# Nanobody mutations against a Corynebacterium DUF2218 domain-containing protein

Target, the DUF2218 domain-containing protein: MLYSHALVLTQRPARYGKQMAAHFAHKLETSWDGEMGTLLFVGRGKDCDDPRFAYEGTAVVTMTCVEQGLDIVIDAPEELLSRFEGVVVRHLVRFGASEDLAVTFEQKQRAE

Starting nanobody, numbered sequentially along the chain: QVQLVESGGGLVQAGGSLRLSCAASGFTGSIIVMGWYRQAPGKEREFVAAILWKDGTTYYADSVKGRFTISRDNAKNTVYLQMNSLKPEDTAVYYCAVVLLYRGGRPYIHTYWGQGTQVTVSS

Computed backbone of the complex, before any changes:
């Protein structure tokens, strides 16, 4: 099963994790406990009027504070991984503009 | 082993009603979403409805809003789909889906699918 992974190097992983969760809380079920959190994206069908949800399936973005920064995993249908990589990259780059935050995803196979 | 047991499908006249149910069992993760999808012959599978397990928030495809109602019984790990005012275009195999969150090490999700139940709406 394919998933997307990024390790965002920063001395402020909790700040960005909290900021991501807070930003999306109006639209999504989110969580943040200070060290780990999730963003839950539920597709509402390809005919949905809101393009942010016009897809099939469910994606979860998991953000975890680790020693080097913020560890990010995207679990989603394979055809949606690049979409949610883009969502995460756009928001974190904007939030971390003052430190030129870099976000690079790699798609990996999960051992089953 | 994760199992989804669907029931309630069948043949019904246009304008009629059916109630589907789907019970999830055999899992060690946590349910975060359950939902219903459908697939008519020669078409792609499409979203019908979903319910968030934590707070019960619901979402519906535009084609079923006002006619279908999704609900849950948390104690039974069961999701229901009440289908009213059925139309011939609702004819499809209906699939239950559960999204499980697994904790321990790096958390991840996995989606499991039921075998499907046939709904046929005759005119």
């Amino acid at each position: 099963m394919l998933y997307s992974h990024a390790l965002v190097l920063t001395q402020r992983p909790a700040r960005y994790g909290k900021q991501m969760a807070a930003h999306f809380a109006h639209k999504l079920e989110t969580s943040w406990d200070g060290e780990m959190g999730t963003l839950l994206f539920v597709g509402r069908g390809k005919d949905c009027d809101d393009p942010r949800f016009a897809y099939e399936g469910t994606a979860v973005v998991t953000m975890t504070c680790v020693e080097q920064g913020l560890d990010i995993v995207i679990d989603a249908p394979e055809e949606l991984l690049s979409r949610f990589e883009g969502v995460v990259v756009r928001h974190l780059v904007r939030f971390g503009a003052s430190e030129d935050l870099a976000v690079t995803f790699e798609q990996k196979q999960r051992a089953e | 082993q994760v199992q989804l047991v669907e029931s309630g499908g069948g043949l019904v006249q246009a304008g009629g009603s059916l109630r589907l149910s789907c019970a999830a069992s055999g899992f060690t993760g946590s349910i975060i979403v359950m939902g219903w999808y459908r697939q008519a012959p020669g078409k792609e599978r499409e979203f019908v409805a979903a319910i968030l397990w934590k707070d019960g928030t619901t979402y519906y495809a535009d084609s079923v809003k006002g006619r279908f109602t999704i609900s849950r019984d948390n104690a039974k790990n069961t999701v229901y789909l009440q289908m009213n005012s059925l139309k011939p275009e609702d004819t499809a195999v209906y699939y239950c889906a559960v999204v499980l969150l697994y904790r321990g090490g790096r958390p991840y999700i996995h989606t499991y699918w039921g075998q499907g139940t046939q709904v046929t709406v005759s005119s």

All structures and outcomes described here were computed, so they reflect predicted interfaces and not measured affinities.

## I109→L

The CDR3 mutation I109→L weakened predicted binding. Isoleucine had rested against target V60 and D75, with a backbone hydrogen bond to D75. Leucine kept that bond but lay against target T58, A59 and V60. Elsewhere, binder V33 lost contact with target L40, and binder F47 exchanged its backbone hydrogen bond to target E56 for simple packing. Moving the side-chain branch away from the backbone may have disturbed the fit. The starting design remained the running best.

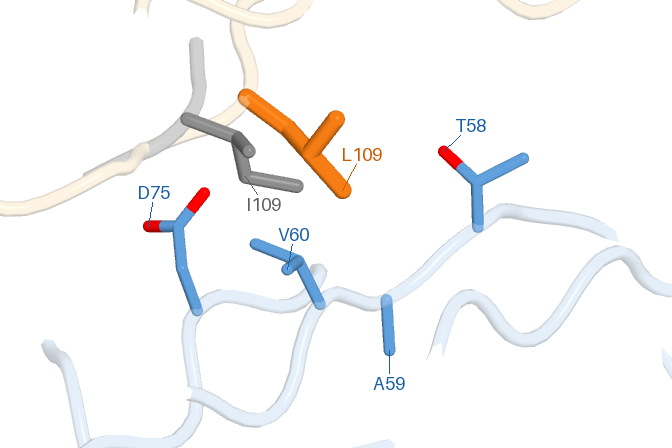
I109→L beside target T58, A59, V60 and D75, with the old side chain gray, the new one orange and target residues blue. Throughout, dashed lines are the polar contacts of just the one model drawn; a bond that most other predictions lack is treated as absent in the text.

## P107→K

P107→K, also in CDR3, caused a large predicted loss. Proline had sat against target M36 and T62, whereas the lysine variant could not be placed reliably on the target. A flexible, charged residue probably sacrificed both a compact nonpolar contact and the ring's restraint on the loop.

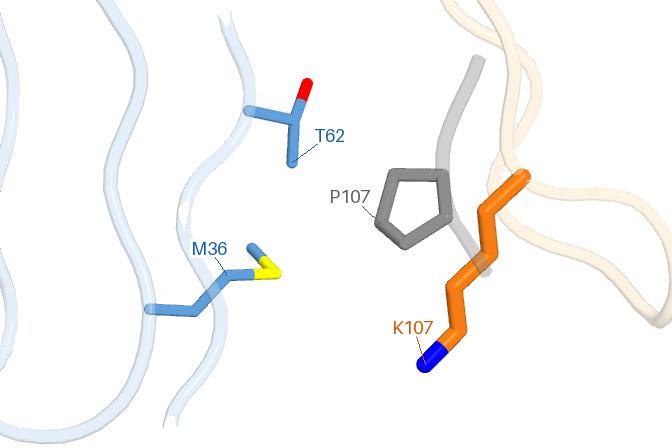
P107→K laid onto the earlier design's pose, with target M36 and T62.

## T111→E

With T111→E in CDR3, the variant came out behind in the prediction. Neither threonine nor glutamate made a persistent contact with the target, so the contacts did not explain the loss.

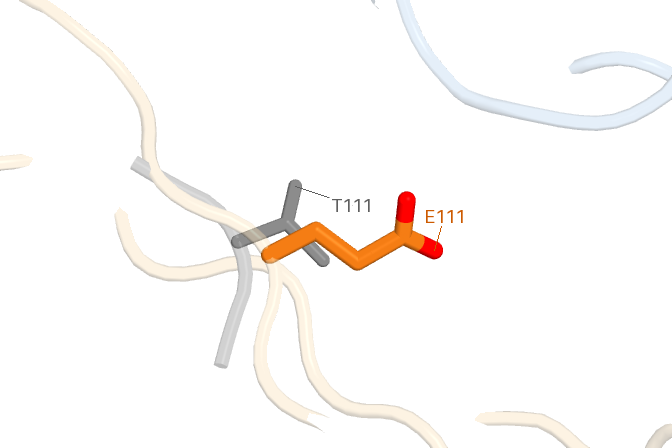
T111→E, with no target residue close enough to be drawn.

## I32→G

The CDR1 mutation I32→G made the nanobody far less likely to bind, by the model. Isoleucine had only grazed target L40 and V60, yet without it no dependable binding arrangement emerged. Glycine may have left these hydrophobic strand residues uncovered while also loosening the loop.

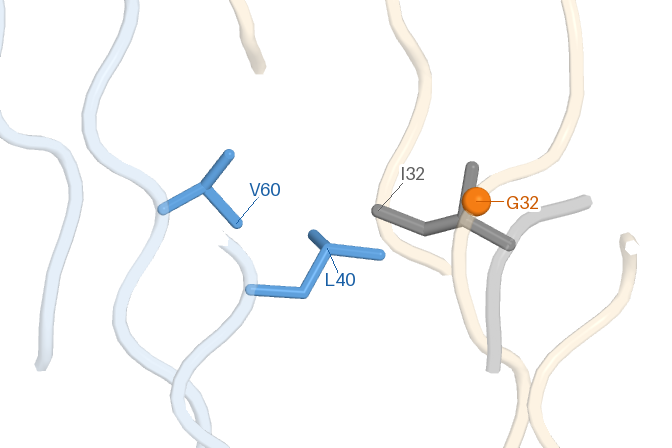
I32→G beside target L40 and V60.

## A50→W

Predicted binding was much weaker after A50→W in CDR2. Tryptophan turned alanine's marginal contact with target V42 into a firm one, but binder Y59 lost its own contact with V42, and binder V33 parted from target L40. Even relief of the like-charge pairing between binder D55 and target E29 did not compensate. The bulky ring appeared to crowd out its neighbours.

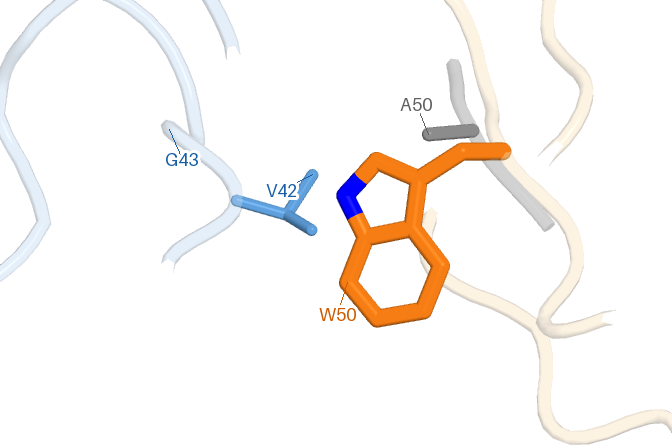
A50→W beside target V42 and G43.

## I32→W

I32→W produced a large predicted loss. In place of isoleucine's light contact with target L40 and V60, tryptophan left the model without a trustworthy complex. Since glycine had also fared badly, the site seemed to need a side chain, but one of limited size.

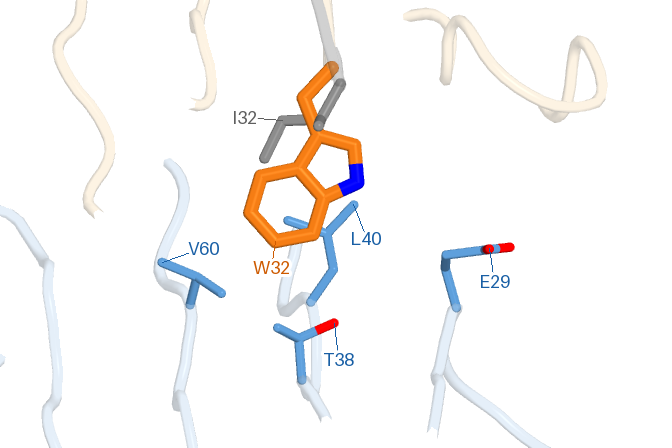
I32→W beside target E29, T38, L40 and V60.

## I32→L

I32→L brought a large predicted gain. Leucine settled against target V60, which isoleucine had only brushed. Binder L52 also gained contact with target E29, and binder L101 with target M36, although binder R106 now lay near the similarly charged target K108. The two isomers share their size and hydrophobicity, so the benefit probably came from shape, with leucine's more distant branch reaching the strand surface better. This variant became the running best, and L32 was carried forward.

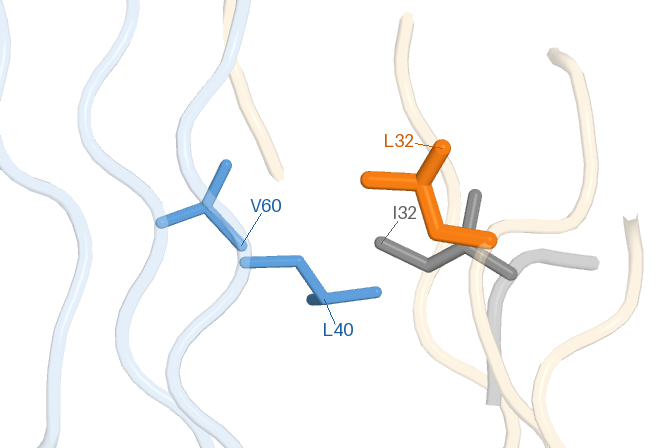
I32→L beside target L40 and V60.

## L101→N

The CDR3 variant L101→N fell behind the running best in the prediction. Leucine had lain against target M36, but asparagine found no lasting partner. Binder I109 also lost its backbone hydrogen bond to target D75, binder L52 left target E29, and binder R106 moved away from target K108. A polar amide is a poor match for methionine, and losing this nonpolar contact may have unsettled the rest of CDR3.

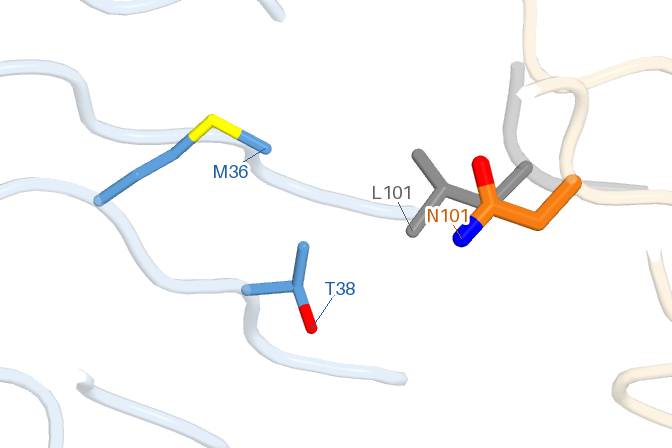
L101→N beside target M36 and T38.

## Y59→F

Y59→F in CDR2 led to much weaker predicted binding. Both rings lay against target V42 and R44, so the contacts did not account for the difference. The mutation removed only the hydroxyl, which suggested that a polar group was valuable beside the target's arginine.

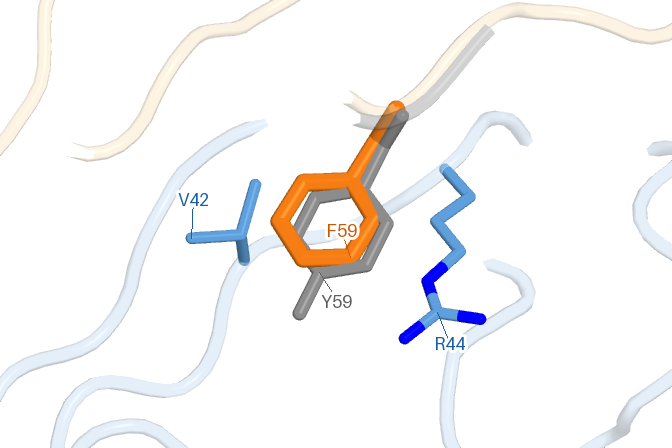
Y59→F beside target V42 and R44.

## I109→V

By the model, I109→V made the nanobody more likely to bind. Valine preserved isoleucine's contacts with target V60 and D75, including the backbone hydrogen bond, while binder L52 slipped away from target E29. No added contact explained the gain. Valine and isoleucine, unlike leucine, branch at the β-carbon and favor an extended backbone, which may have suited bonding to the target strand; the smaller valine perhaps fitted more easily. This variant, carrying L32 and V109, became the running best.

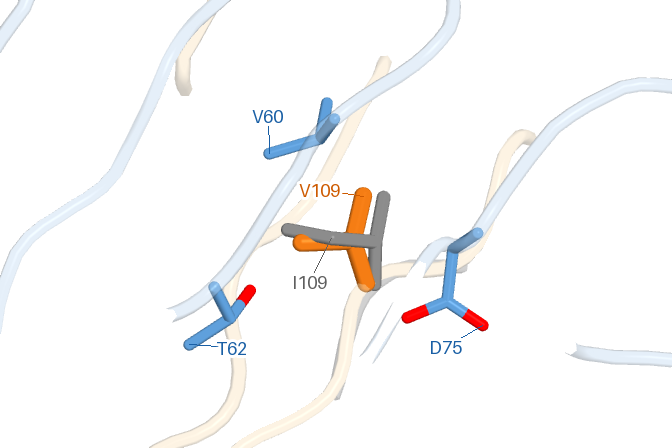
I109→V beside target V60, T62 and D75.

## Y108→F

Y108→F in CDR3 left predicted binding essentially unchanged. Phenylalanine rested against target R110 just as tyrosine had, implying that this hydroxyl contributed little. The running best kept Y108.

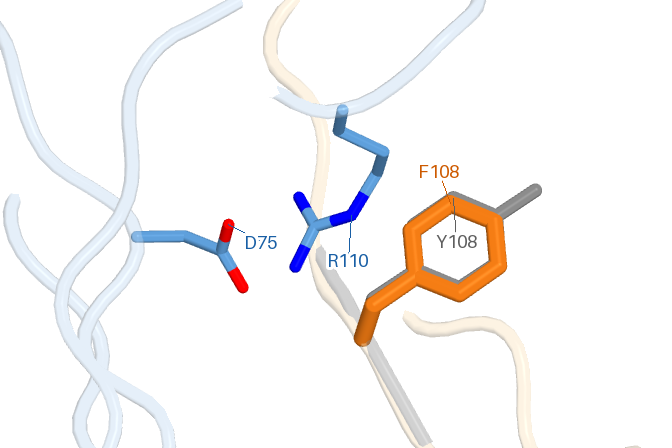
Y108→F beside target D75 and R110.

## Y59→D

Y59→D resulted in a predicted loss. In the running best, tyrosine contacted target V42 and R44 and now also formed a hydrogen bond to R44. Aspartate made a salt bridge with R44 but no longer reached V42. Taken with the phenylalanine variant, this suggested that the position needed both a ring to cover the valine and a polar group for the arginine.

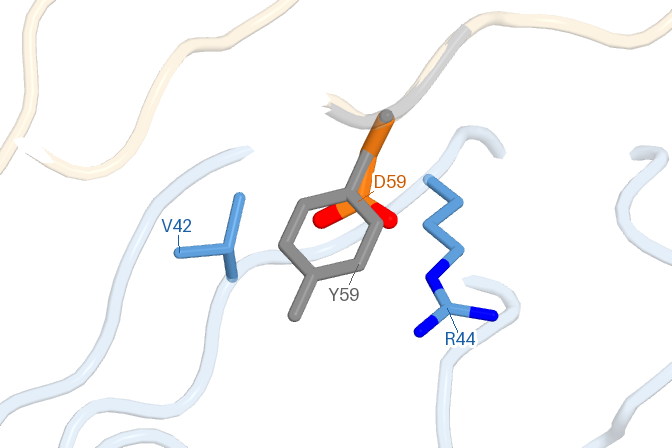
Y59→D beside target V42 and R44.

## Y108→A

Y108→A came out about level in the prediction and was not carried forward. Alanine only skimmed target D75 and R110, giving up the ring's fuller contact with R110, and binder H110 lost contact with target M1. Meanwhile, binder R106 gained hydrogen bonds to target Y3 and H5, and the backbone of binder P107 bonded to target R110. These changes may have offset one another, leaving the ring dispensable.

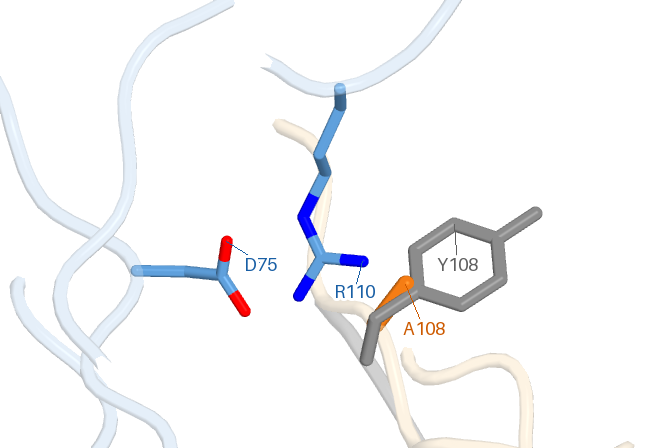
Y108→A beside target D75 and R110.

## A50→L

Predicted binding weakened with A50→L. Where alanine had grazed target V42, leucine brushed V42, G43 and T58 without settling against any of them, although binder F47 gained contact with target G45. As with tryptophan, the likeliest reading was that the site had little room for added bulk.

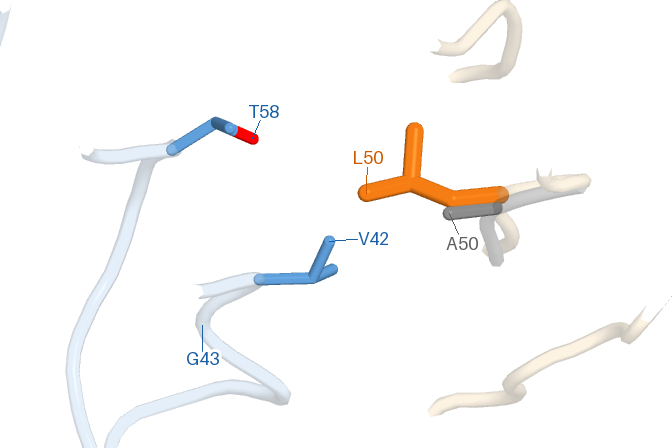
A50→L beside target V42, G43 and T58.

## L52→K

The CDR2 variant L52→K came out far behind in the prediction. Leucine had made glancing contacts with target E29, L40 and V42. Lysine lay more closely against E29 and L40 but formed no salt bridge with the glutamate, and binder F47 picked up target G45. Placing an uncompensated charge beside the hydrophobic L40 may have cost more than these contacts returned.

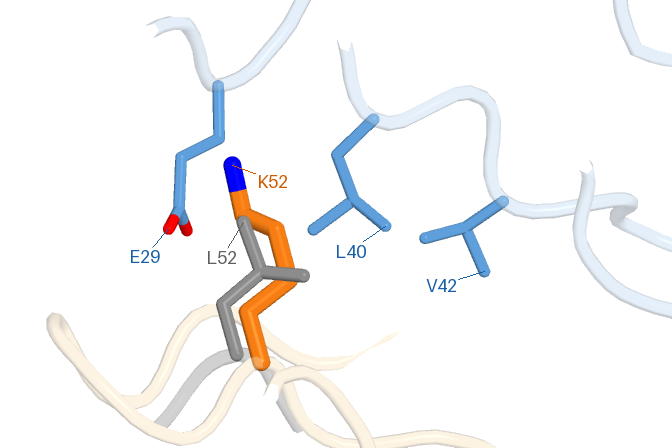
L52→K beside target E29, L40 and V42.

## L52→Y

By the model, L52→Y made binding less likely. Tyrosine replaced leucine's light contacts with close ones to target E29, L40 and V42, and formed a hydrogen bond to the backbone of L40. However, binder Y37 lost contact with target G57, and binder Y59 with target V42. Like lysine, tyrosine is longer and more polar than leucine, and its local gains apparently came at the expense of the wider fit.

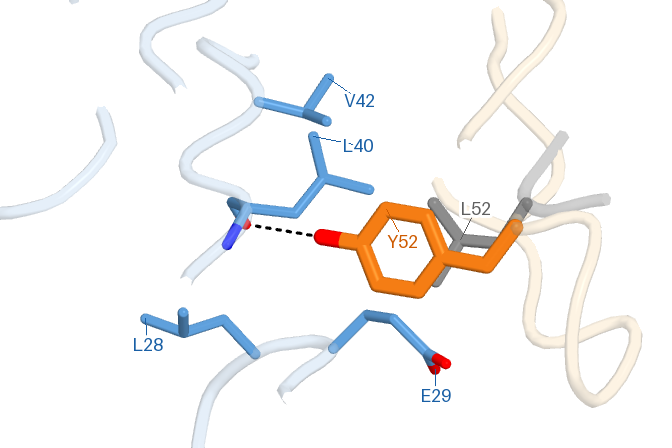
L52→Y beside target L28, E29, L40 and V42.

## L32→F

L32→F gave a large predicted loss. Leucine in the running best sat against target L40 and V60; phenylalanine kept both contacts and extended to target T38. Binder L52 drew closer to target E29 and L40, while binder K54 lost contact with E29. These shifts did not clearly explain so large an effect, but together with the tryptophan variant they suggested that an aromatic ring was too bulky here.

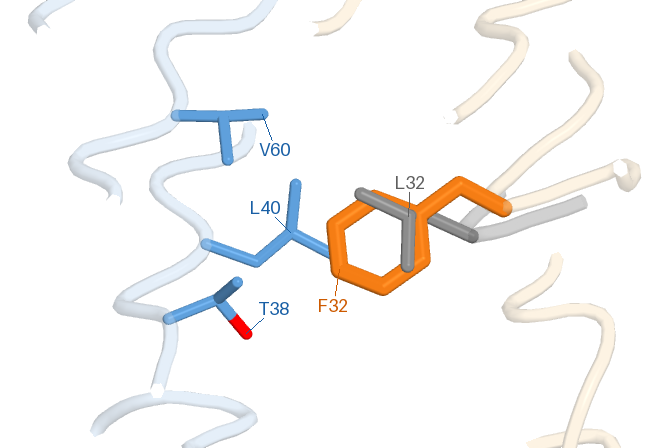
L32→F beside target T38, L40 and V60.

## The final design

The best design overall combined I32→L and I109→V. Its predicted binding was much stronger than that of the starting nanobody, and its interface was modelled with confidence.

Final sequence: QVQLVESGGGLVQAGGSLRLSCAASGFTGSILVMGWYRQAPGKEREFVAAILWKDGTTYYADSVKGRFTISRDNAKNTVYLQMNSLKPEDTAVYYCAVVLLYRGGRPYVHTYWGQGTQVTVSS

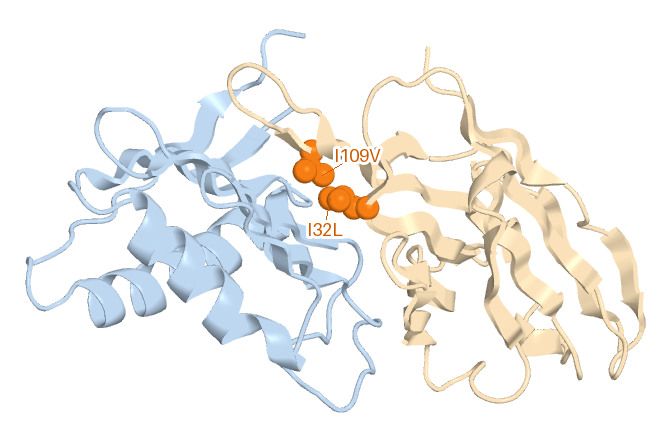
The final complex, with the target pale blue, the binder pale orange and the side chains that differ from the start shown as orange spheres.

## What the predictions favored against this target

The predictions favored close coverage of the target's hydrophobic strand residues by medium-sized aliphatic side chains. Binder position 32 did best with leucine against target L40 and V60, alongside binder V33 on target L40 and V42. Position 109 preferred a small β-branched residue against target V60, with its backbone bonded to target D75. Around target M36, the model favored keeping the nonpolar L101 and the rigid P107 of the binder.

Polar contacts complemented this core. Binder position 59 did best with tyrosine, whose ring covered target V42 and whose hydroxyl could engage target R44. The salt bridge between binder R106 and target D71 and the backbone bond between binder F47 and target E56 were also present in the final design, although neither binder residue was mutated. Binder position 108 tolerated both phenylalanine and alanine.

The changes to avoid in the binder, according to the predictions, were glycine or aromatic rings at 32, added bulk at 50, longer polar side chains at 52, and loss of either the ring or the hydroxyl at 59. Asparagine at 101, lysine at 107, leucine at 109 and glutamate at 111 were also disfavored. Larger side chains often made more local contact yet weakened predicted binding, so the model favored residues that fitted their own site while leaving their neighbours' contacts intact.